# Designing a nanobody against a DUF4326 domain-containing protein

Our target, a DUF4326 domain-containing protein: MIGRILNKHKDNITQDAVYIGRGSSWGNPFVIGKDGTRAEVVQKYYEWILQNEKLLSRLDELKGKDLVCFCSPQLCHGDVLLDLIYQ

Our starting nanobody, numbered sequentially along its chain: QVQLVETGGGLVQTGGSLRLSCKASGRTLSDYTVGWFRQAPGKERDFVAKIFVAIGRTTYADSVKGRFTISRDNASNMVYLLMNNLKPEDTAVYYCAAVLRIRGAGLLEEYVDYWGQGTQVTVSS

Predicted starting complex, target first:
């Protein structure tokens, strides 16, 4: 089963969905505008998480679960997490 | 609705090169992970390469790593597969495939949203 990215304000949230937005371990530390365009910030998140062995070792926690943020359907760090989980 | 059309297949000698193209119509490929699969006669369809189009991140099967290069041109809504140092075992029908990024940025065959019709690559010894 593949998880999706859900928007907390727009979608029905599944029971075991995992919050990946601000305040969670999975949150993107890079800010659109300050750190680049949306695409550049997502690229920076990708590079950043690949150096974060603690988070990479926890990716199995997300497998098969929907991921919740405020950013979907726009490109966001949730797309990076899905790419890494389901490569 | 997205349509994917592959071009660039053909007959080539061992050691040669080809470039496959995948052109999309309908929607921008930036919303997708796009890649290539191949199927030799009597074999299962195998993953070749993928690109996370929005940011350009690429992944390759071990059998083609170092020889094949996947790339994108977002302006033309195209994805390319440059195949260098071709071998007879690379002979197959090559398929372009796309999966919507918010479903999963991976390119798992069972979750592919759109397939191209395929293009034949034949590598002679």

Every structure and binding effect here came from computation, and none was measured.

## Round 1: I55R/R57Y/A105I

The I55R/R57Y/A105I variant's affinity was estimated to be far below that of the starting design, which we kept. In the binder's CDR2, I55 had nestled against the target's helical V42, Q43 and Y46, with R57 also leaning on Y46. A105, in CDR3, only grazed the target. The variant could not be placed reliably, but putting a charge on that largely hydrophobic patch may have been costly.

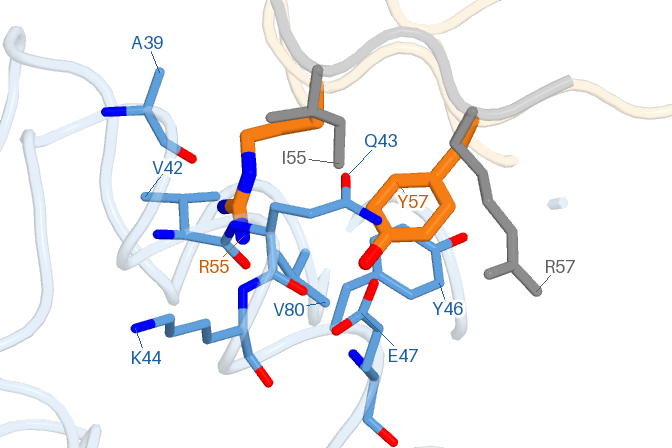
I55R and R57Y overlaid on the earlier pose near target V42, Q43 and Y46, with old side chains gray, new ones orange and target residues blue. Each close-up shows one of several predicted models, with close polar atoms joined by dashes; the text follows the consensus of the predictions, so the two can differ.

## Round 2: R101K

Carrying R101K, the nanobody was predicted to be a weaker binder than the starting design, so arginine stayed. From CDR3, R101 had formed a salt bridge with target D79, hydrogen-bonded to the backbone of P73 and rested against L75. The lysine variant had no dependable pose. Since lysine keeps the charge, we can infer that arginine's reach, or its flat head with several hydrogen-bond donors, mattered too.

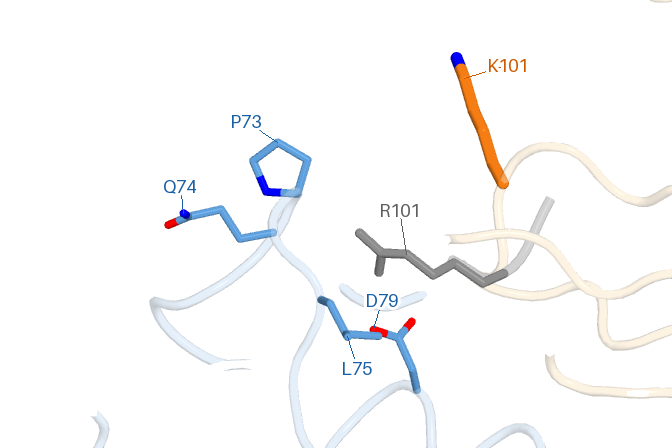
R101K beside target P73, Q74, L75 and D79.

## Round 3: K50L/G106M

Given K50L/G106M, predicted binding dropped sharply, and we set both mutations aside. The binder's K50, in CDR2, had paired with target D83, a salt bridge leucine cannot make. G106 had no lasting contact, although replacing a glycine can restrict a loop. With the variant's placement uncertain, either could have been responsible.

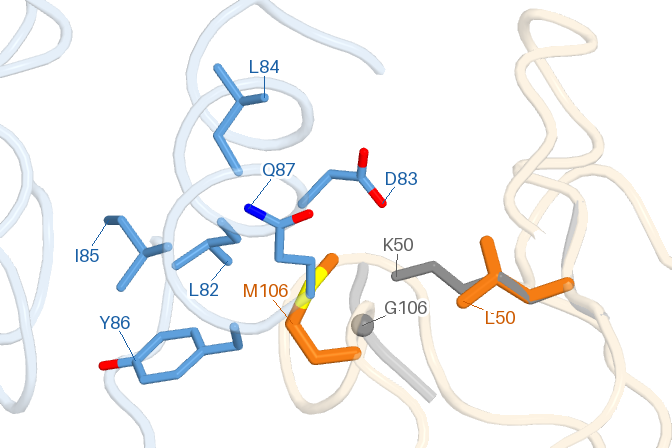
K50L and G106M overlaid on the earlier pose near target L82, D83 and Y86.

## Round 4: R103T

Here's what R103T did: it raised modelled affinity, giving us a new best design so far. The CDR3 arginine had only brushed target I2 and G3, whereas the compact threonine settled against I2. The pose also shifted. Binder A54 moved from L75 to A39, R101 closed in on P73, and I102 met D79. The gain may have owed as much to that repositioning as to threonine itself.

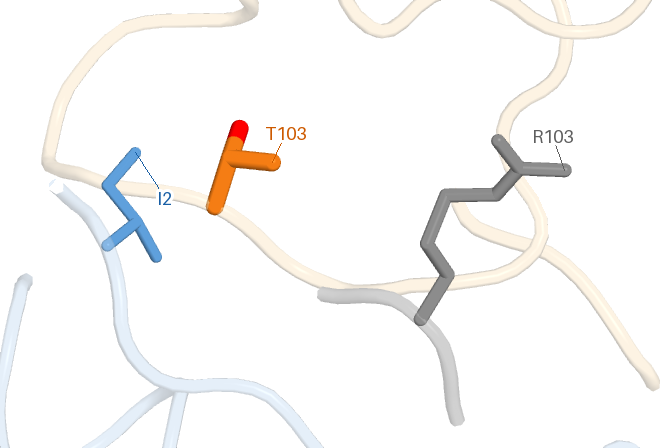
R103T beside target I2, with the old binder overlaid on the new pose.

## Round 5: D31S/R101M/L108A/Y111A

The estimated affinity of D31S/R101M/L108A/Y111A was far lower than that of the best design so far, and we moved on without it. No trustworthy pose emerged. Binder R101 had been hydrogen-bonding to target S72 and the P73 backbone, which methionine's side chain cannot reproduce, and Y111 had covered I2. D31, in CDR1, and L108 had little or no contact. The lost hydrogen bonds were plausible suspects, but were not tested alone here.

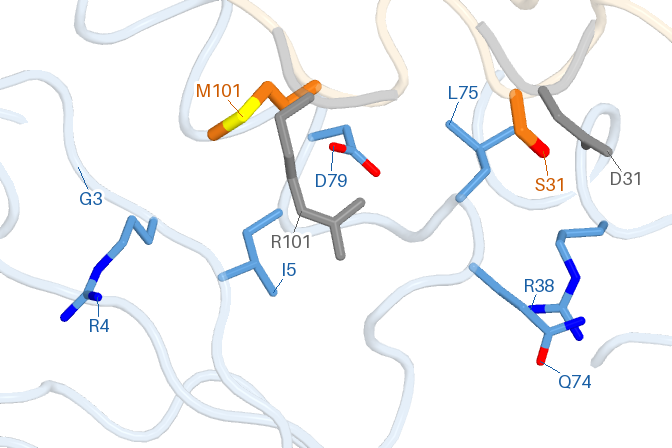
R101M and D31S overlaid on the earlier pose near target R38, Q74, L75 and D79.

## Round 6: R101Y

With R101Y, the nanobody was predicted to bind more weakly than the best design so far, and we again kept arginine. Its hydrogen bonds to target S72 and the P73 backbone gave way to a tyrosine that merely skimmed R4 and D79. A rigid, neutral ring seemed a poor match for a site offering backbone oxygen and an acidic side chain.

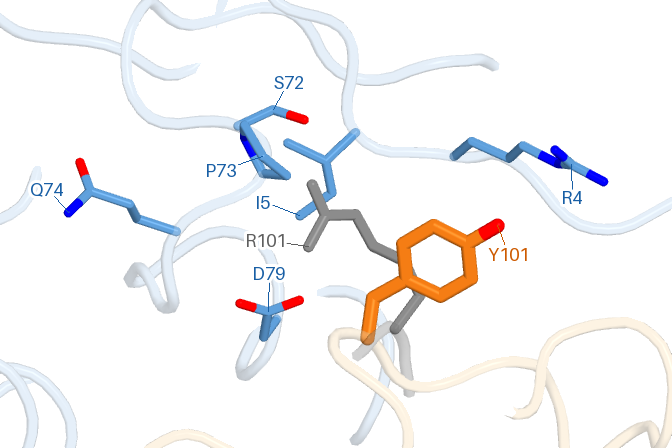
R101Y among target R4, S72, P73 and D79.

## Round 7: D31G/F52G/R101Y/G104L

Modelled binding fell steeply with D31G/F52G/R101Y/G104L, so none of these went forward. The binder's F52, in CDR2, had lain across target L75, D79, V80 and D83, and glycine removed its whole side chain. D31 and G104 had been marginal contacts. The pose was unresolved, but losing the ring may have compounded the cost already seen for R101Y.

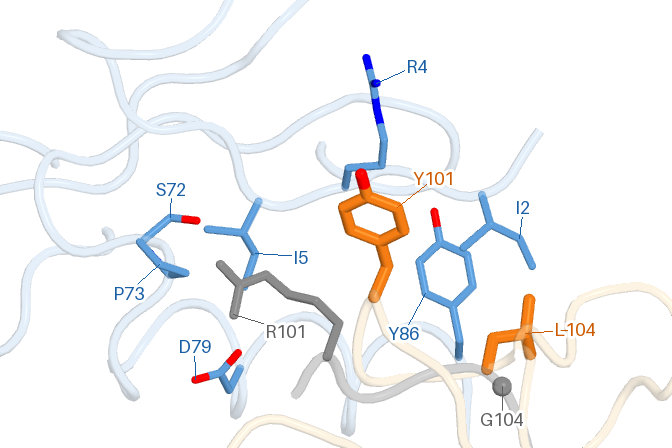
R101Y and G104L near target I2, S72, P73, D79 and Y86.

## Round 8: G104Y/Y111E

What did G104Y/Y111E do? It raised predicted affinity, and the pair joined the best design so far. Within CDR3, Y104 now lay against target I2, which glycine had hardly reached, while E111 gave up the old tyrosine's contact there. In effect, a different ring covered the same hydrophobic residue. Binder R57 also gained a hydrogen bond to Q87, and I102 left D79. We could not divide the credit between the mutations.

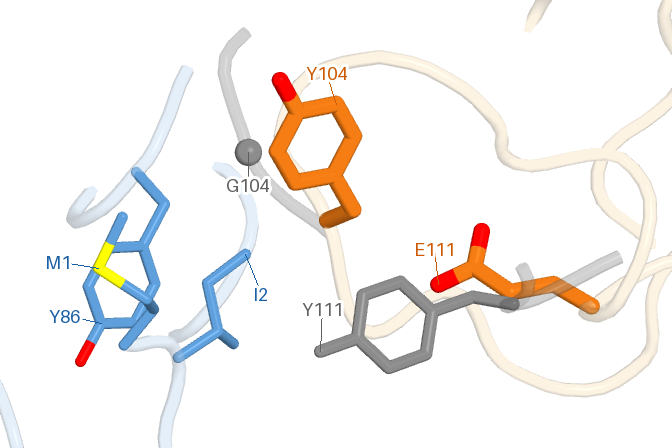
G104Y and Y111E near target M1, I2 and Y86.

## Round 9: D31F/R57G/R101K

The D31F/R57G/R101K variant was estimated to bind far less tightly than the best design so far, which stood. The binder's R57 had been bridging to target D83, hydrogen-bonding to Q87 and touching Y46, all beyond a glycine. R101K repeated an unfavorable swap at the D79 salt bridge, and D31F added bulk near R38, A39 and L75. No reliable pose was found, but disturbing both arginines was a likely explanation.

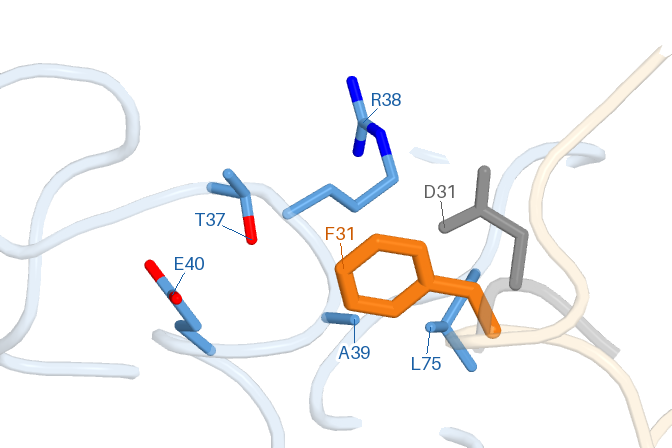
D31F overlaid on the earlier pose near target R38, A39 and L75.

## Round 10: F52W/I55T/R57Y

Carrying F52W/I55T/R57Y, the nanobody was expected to be a much weaker binder than the best design so far, and we discarded it. All three mutations fell in CDR2, and the variant's position was left in doubt. Tryptophan may have crowded F52's seat by target L75 and V80, threonine offered Y46 less hydrophobic surface, and tyrosine could not keep the salt bridge to D83.

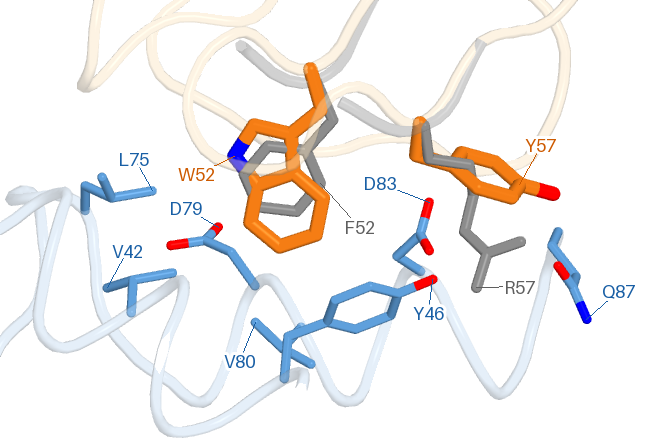
F52W and R57Y overlaid on the earlier pose near target Y46, L75, V80, D83 and Q87.

## Round 11: F52N/I55M/R101L

Given F52N/I55M/R101L, computed binding dropped a long way, leaving the best design so far unchanged. Asparagine put a small polar group where the ring had covered target L75 and V80, and methionine replaced the branched contact with Y46. Leucine could offer neither R101's bridge to D79 nor its hydrogen bonds to S72 and Q74. Without a credible pose, these remained possible causes only.

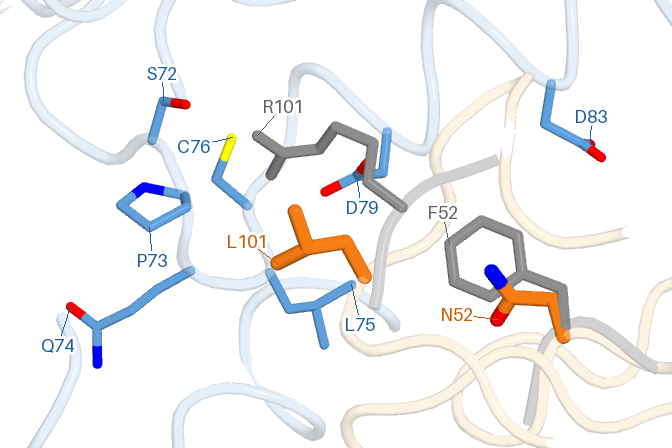
R101L and F52N overlaid on the earlier pose near target S72, Q74, L75, D79 and D83.

## Round 12: T28S/V99G/A105N/E109R

As for T28S/V99G/A105N/E109R, it raised modelled affinity, and we carried all four mutations forward. Among them only R109, in CDR3, made steady contact, reaching target I2 and R4 despite sharing R4's positive charge. Binder L100 picked up L75 and L108 picked up I2, while R57 lost its hydrogen bond to Q87 and R101 lost those to S72 and Q74. Perhaps better hydrophobic coverage outweighed the losses, but no single mutation could be credited.

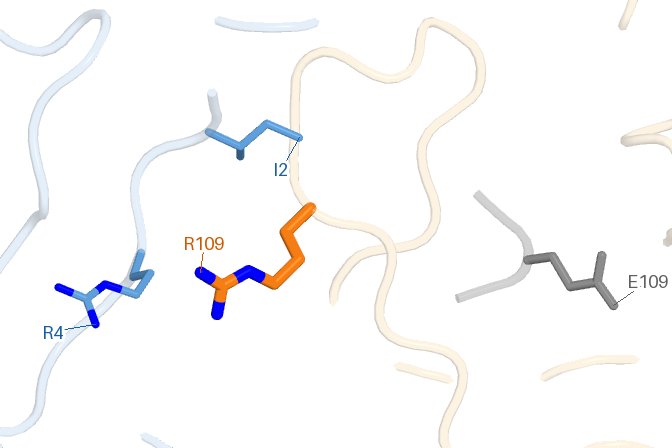
E109R beside target I2 and R4, with the old binder overlaid on the new pose.

## Round 13: R101A/N105D

The affinity of R101A/N105D was estimated to be lower than that of the best design so far, so we kept neither mutation. R101 had bridged to target D79 and lain along I5 and L82, whereas alanine held on to nothing. Binder L108 also slipped off I2. Position 105 had no steady contact before or after, which pointed toward the missing arginine without proving it.

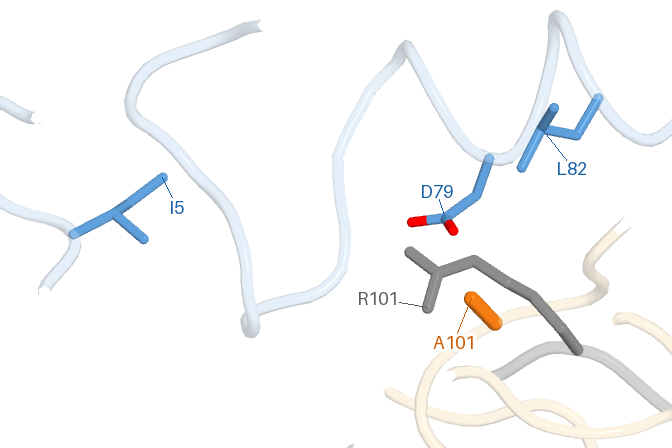
R101A near target I5, D79 and L82.

## Round 14: D31N/F52I

With D31N/F52I, the nanobody was predicted to bind far more weakly than the best design so far, and the pair was dropped. D31 had only skirted target R38, A39 and L75, while F52 spanned V42, L75, D79, V80 and D83. The variant had no convincing pose. Isoleucine is hydrophobic too, but its branched shape may have been unable to replace a flat ring.

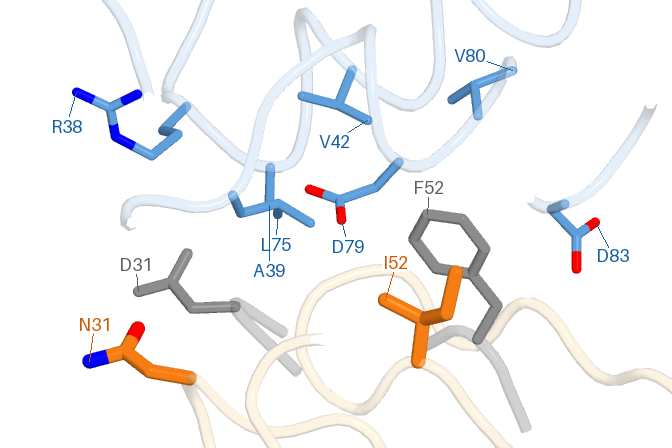
F52I and D31N near target R38, V42, L75, V80 and D83.

## Round 15: D31R/F52P/L107F/L108A

Predicted binding fell heavily with D31R/F52P/L107F/L108A, and the best design so far stayed in place. Proline removed the F52 ring and could have distorted CDR2, while R31 brought positive charge near target R38. In CDR3, alanine cut back L108, which had touched I2, L82 and Y86, and phenylalanine enlarged the peripheral L107. An uncertain pose kept us from separating these effects.

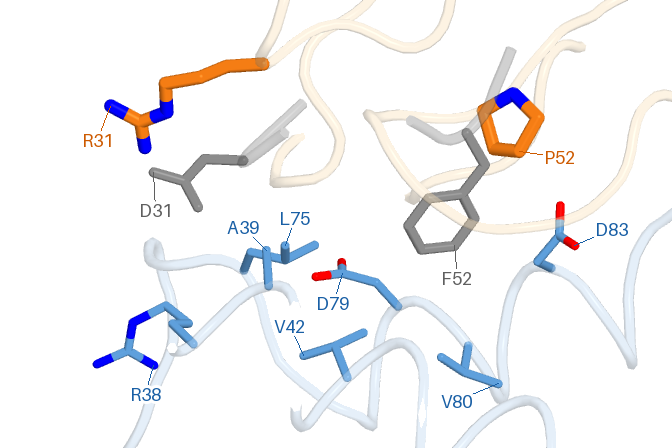
F52P and D31R near target R38, V42, L75, V80 and D83.

## Round 16: F52L/L100K

Here's what F52L/L100K did: it greatly lowered computed affinity, so we did not adopt it. Leucine at binder position 52 retained only target D83, losing V42, L75, D79 and V80. K100 lay against P73 instead of L75, and L108 lost I2. Both mutated positions had thus let go of L75, suggesting that covering this leucine mattered.

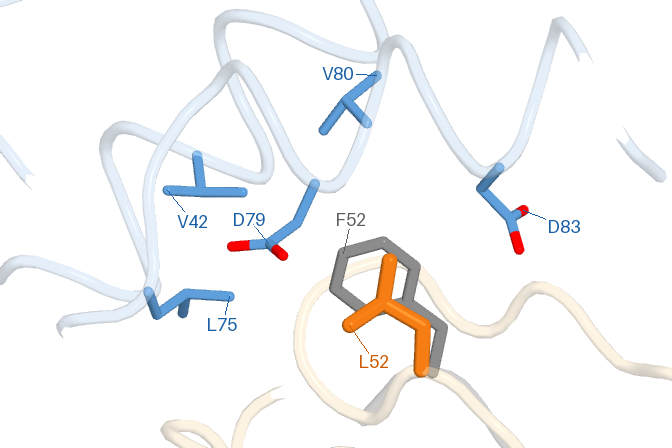
F52L among target V42, L75, D79, V80 and D83.

## Round 17: F52P/I55F/R57L/L107V

The F52P/I55F/R57L/L107V variant's estimated affinity was far below that of the best design so far, which we retained. Besides losing the F52 ring, it put a bulkier residue where I55 met target V42, Q43 and Y46, and gave up R57's salt bridge to D83. L107 had been only a glancing contact. The variant could not be positioned with confidence, plausibly because so much of CDR2 had changed.

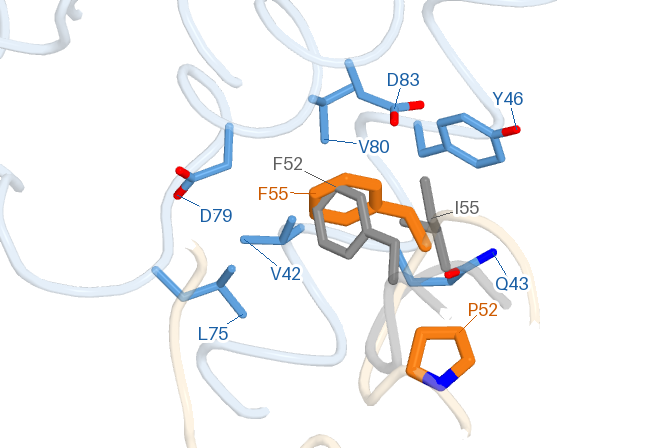
I55F and F52P near target V42, Q43, Y46, L75 and V80.

## Round 18: S30D/L100I/T103R

Carrying S30D/L100I/T103R, the nanobody was predicted to be a stronger binder than the best design so far, and we kept all three. D30, in CDR1, grazed target A39 and L75 as serine had, and I100 preserved the hydrophobic contact with L75. R103 reached I2, with which threonine had lost touch. Binder D31 settled onto L75 and R101 regained backbone hydrogen bonds to P73 and Q74, while I55 lost Q43 and L108 lost I2.

Notice that this reversed round 4. The preference at position 103 may have depended on the surrounding loop, or the other mutations may have supplied the gain.

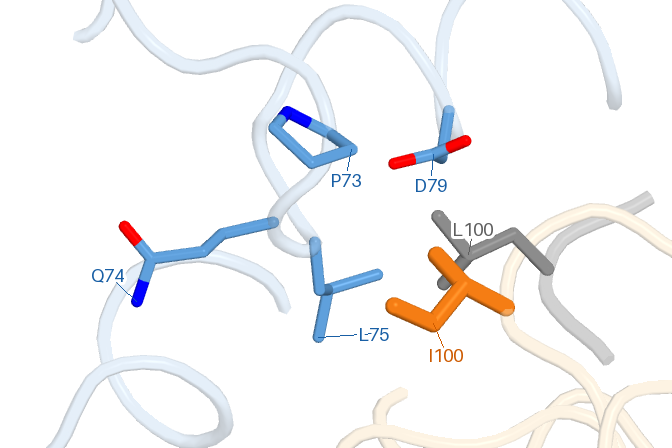
L100I beside target P73, Q74, L75 and D79.

## What the predictions favored

The round 18 design was the best overall, with a confidently modelled interface and far stronger predicted binding than the start.

Its sequence: QVQLVETGGGLVQTGGSLRLSCKASGRSLDDYTVGWFRQAPGKERDFVAKIFVAIGRTTYADSVKGRFTISRDNASNMVYLLMNNLKPEDTAVYYCAAGIRIRYNGLLREEVDYWGQGTQVTVSS

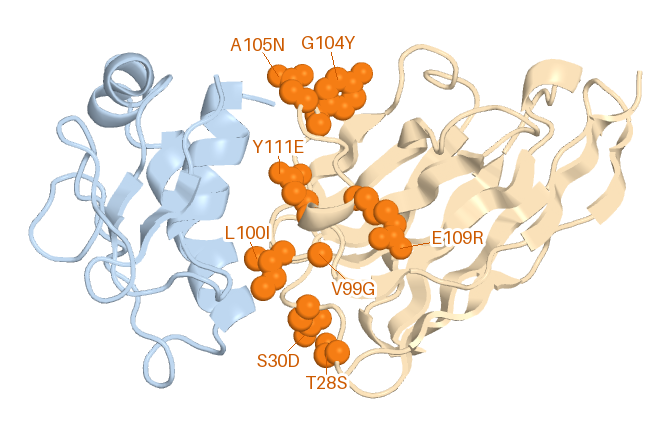
The final complex, with the target pale blue, the binder pale orange and side chains that differ from the start as orange spheres.

So what did this target want? The predictions favored arginine at binder position 101, bridging to target D79 and hydrogen-bonding to the P73 and Q74 backbone. Even lysine fell short. They also favored phenylalanine at 52, spread over V42, L75, D79, V80 and D83. Every variant that replaced it fared far worse, though always alongside other mutations.

Around those anchors, the preferred design had small A54 against target A39 and V42, hydrophobic I55 against V42 and Y46, and positive R57 paired with D83. Binder I100 and D31 helped cover L75. Target I2 was less particular, accepting various CDR3 partners and ending with R103 and N105.

The predictions argued against replacing R101 or F52, and more tentatively against changing I55, removing positive charge near target D83, or putting a lysine at binder position 100. The predicted gains came from adjusting the surrounding positions, mostly in CDR3, while leaving the anchors in place.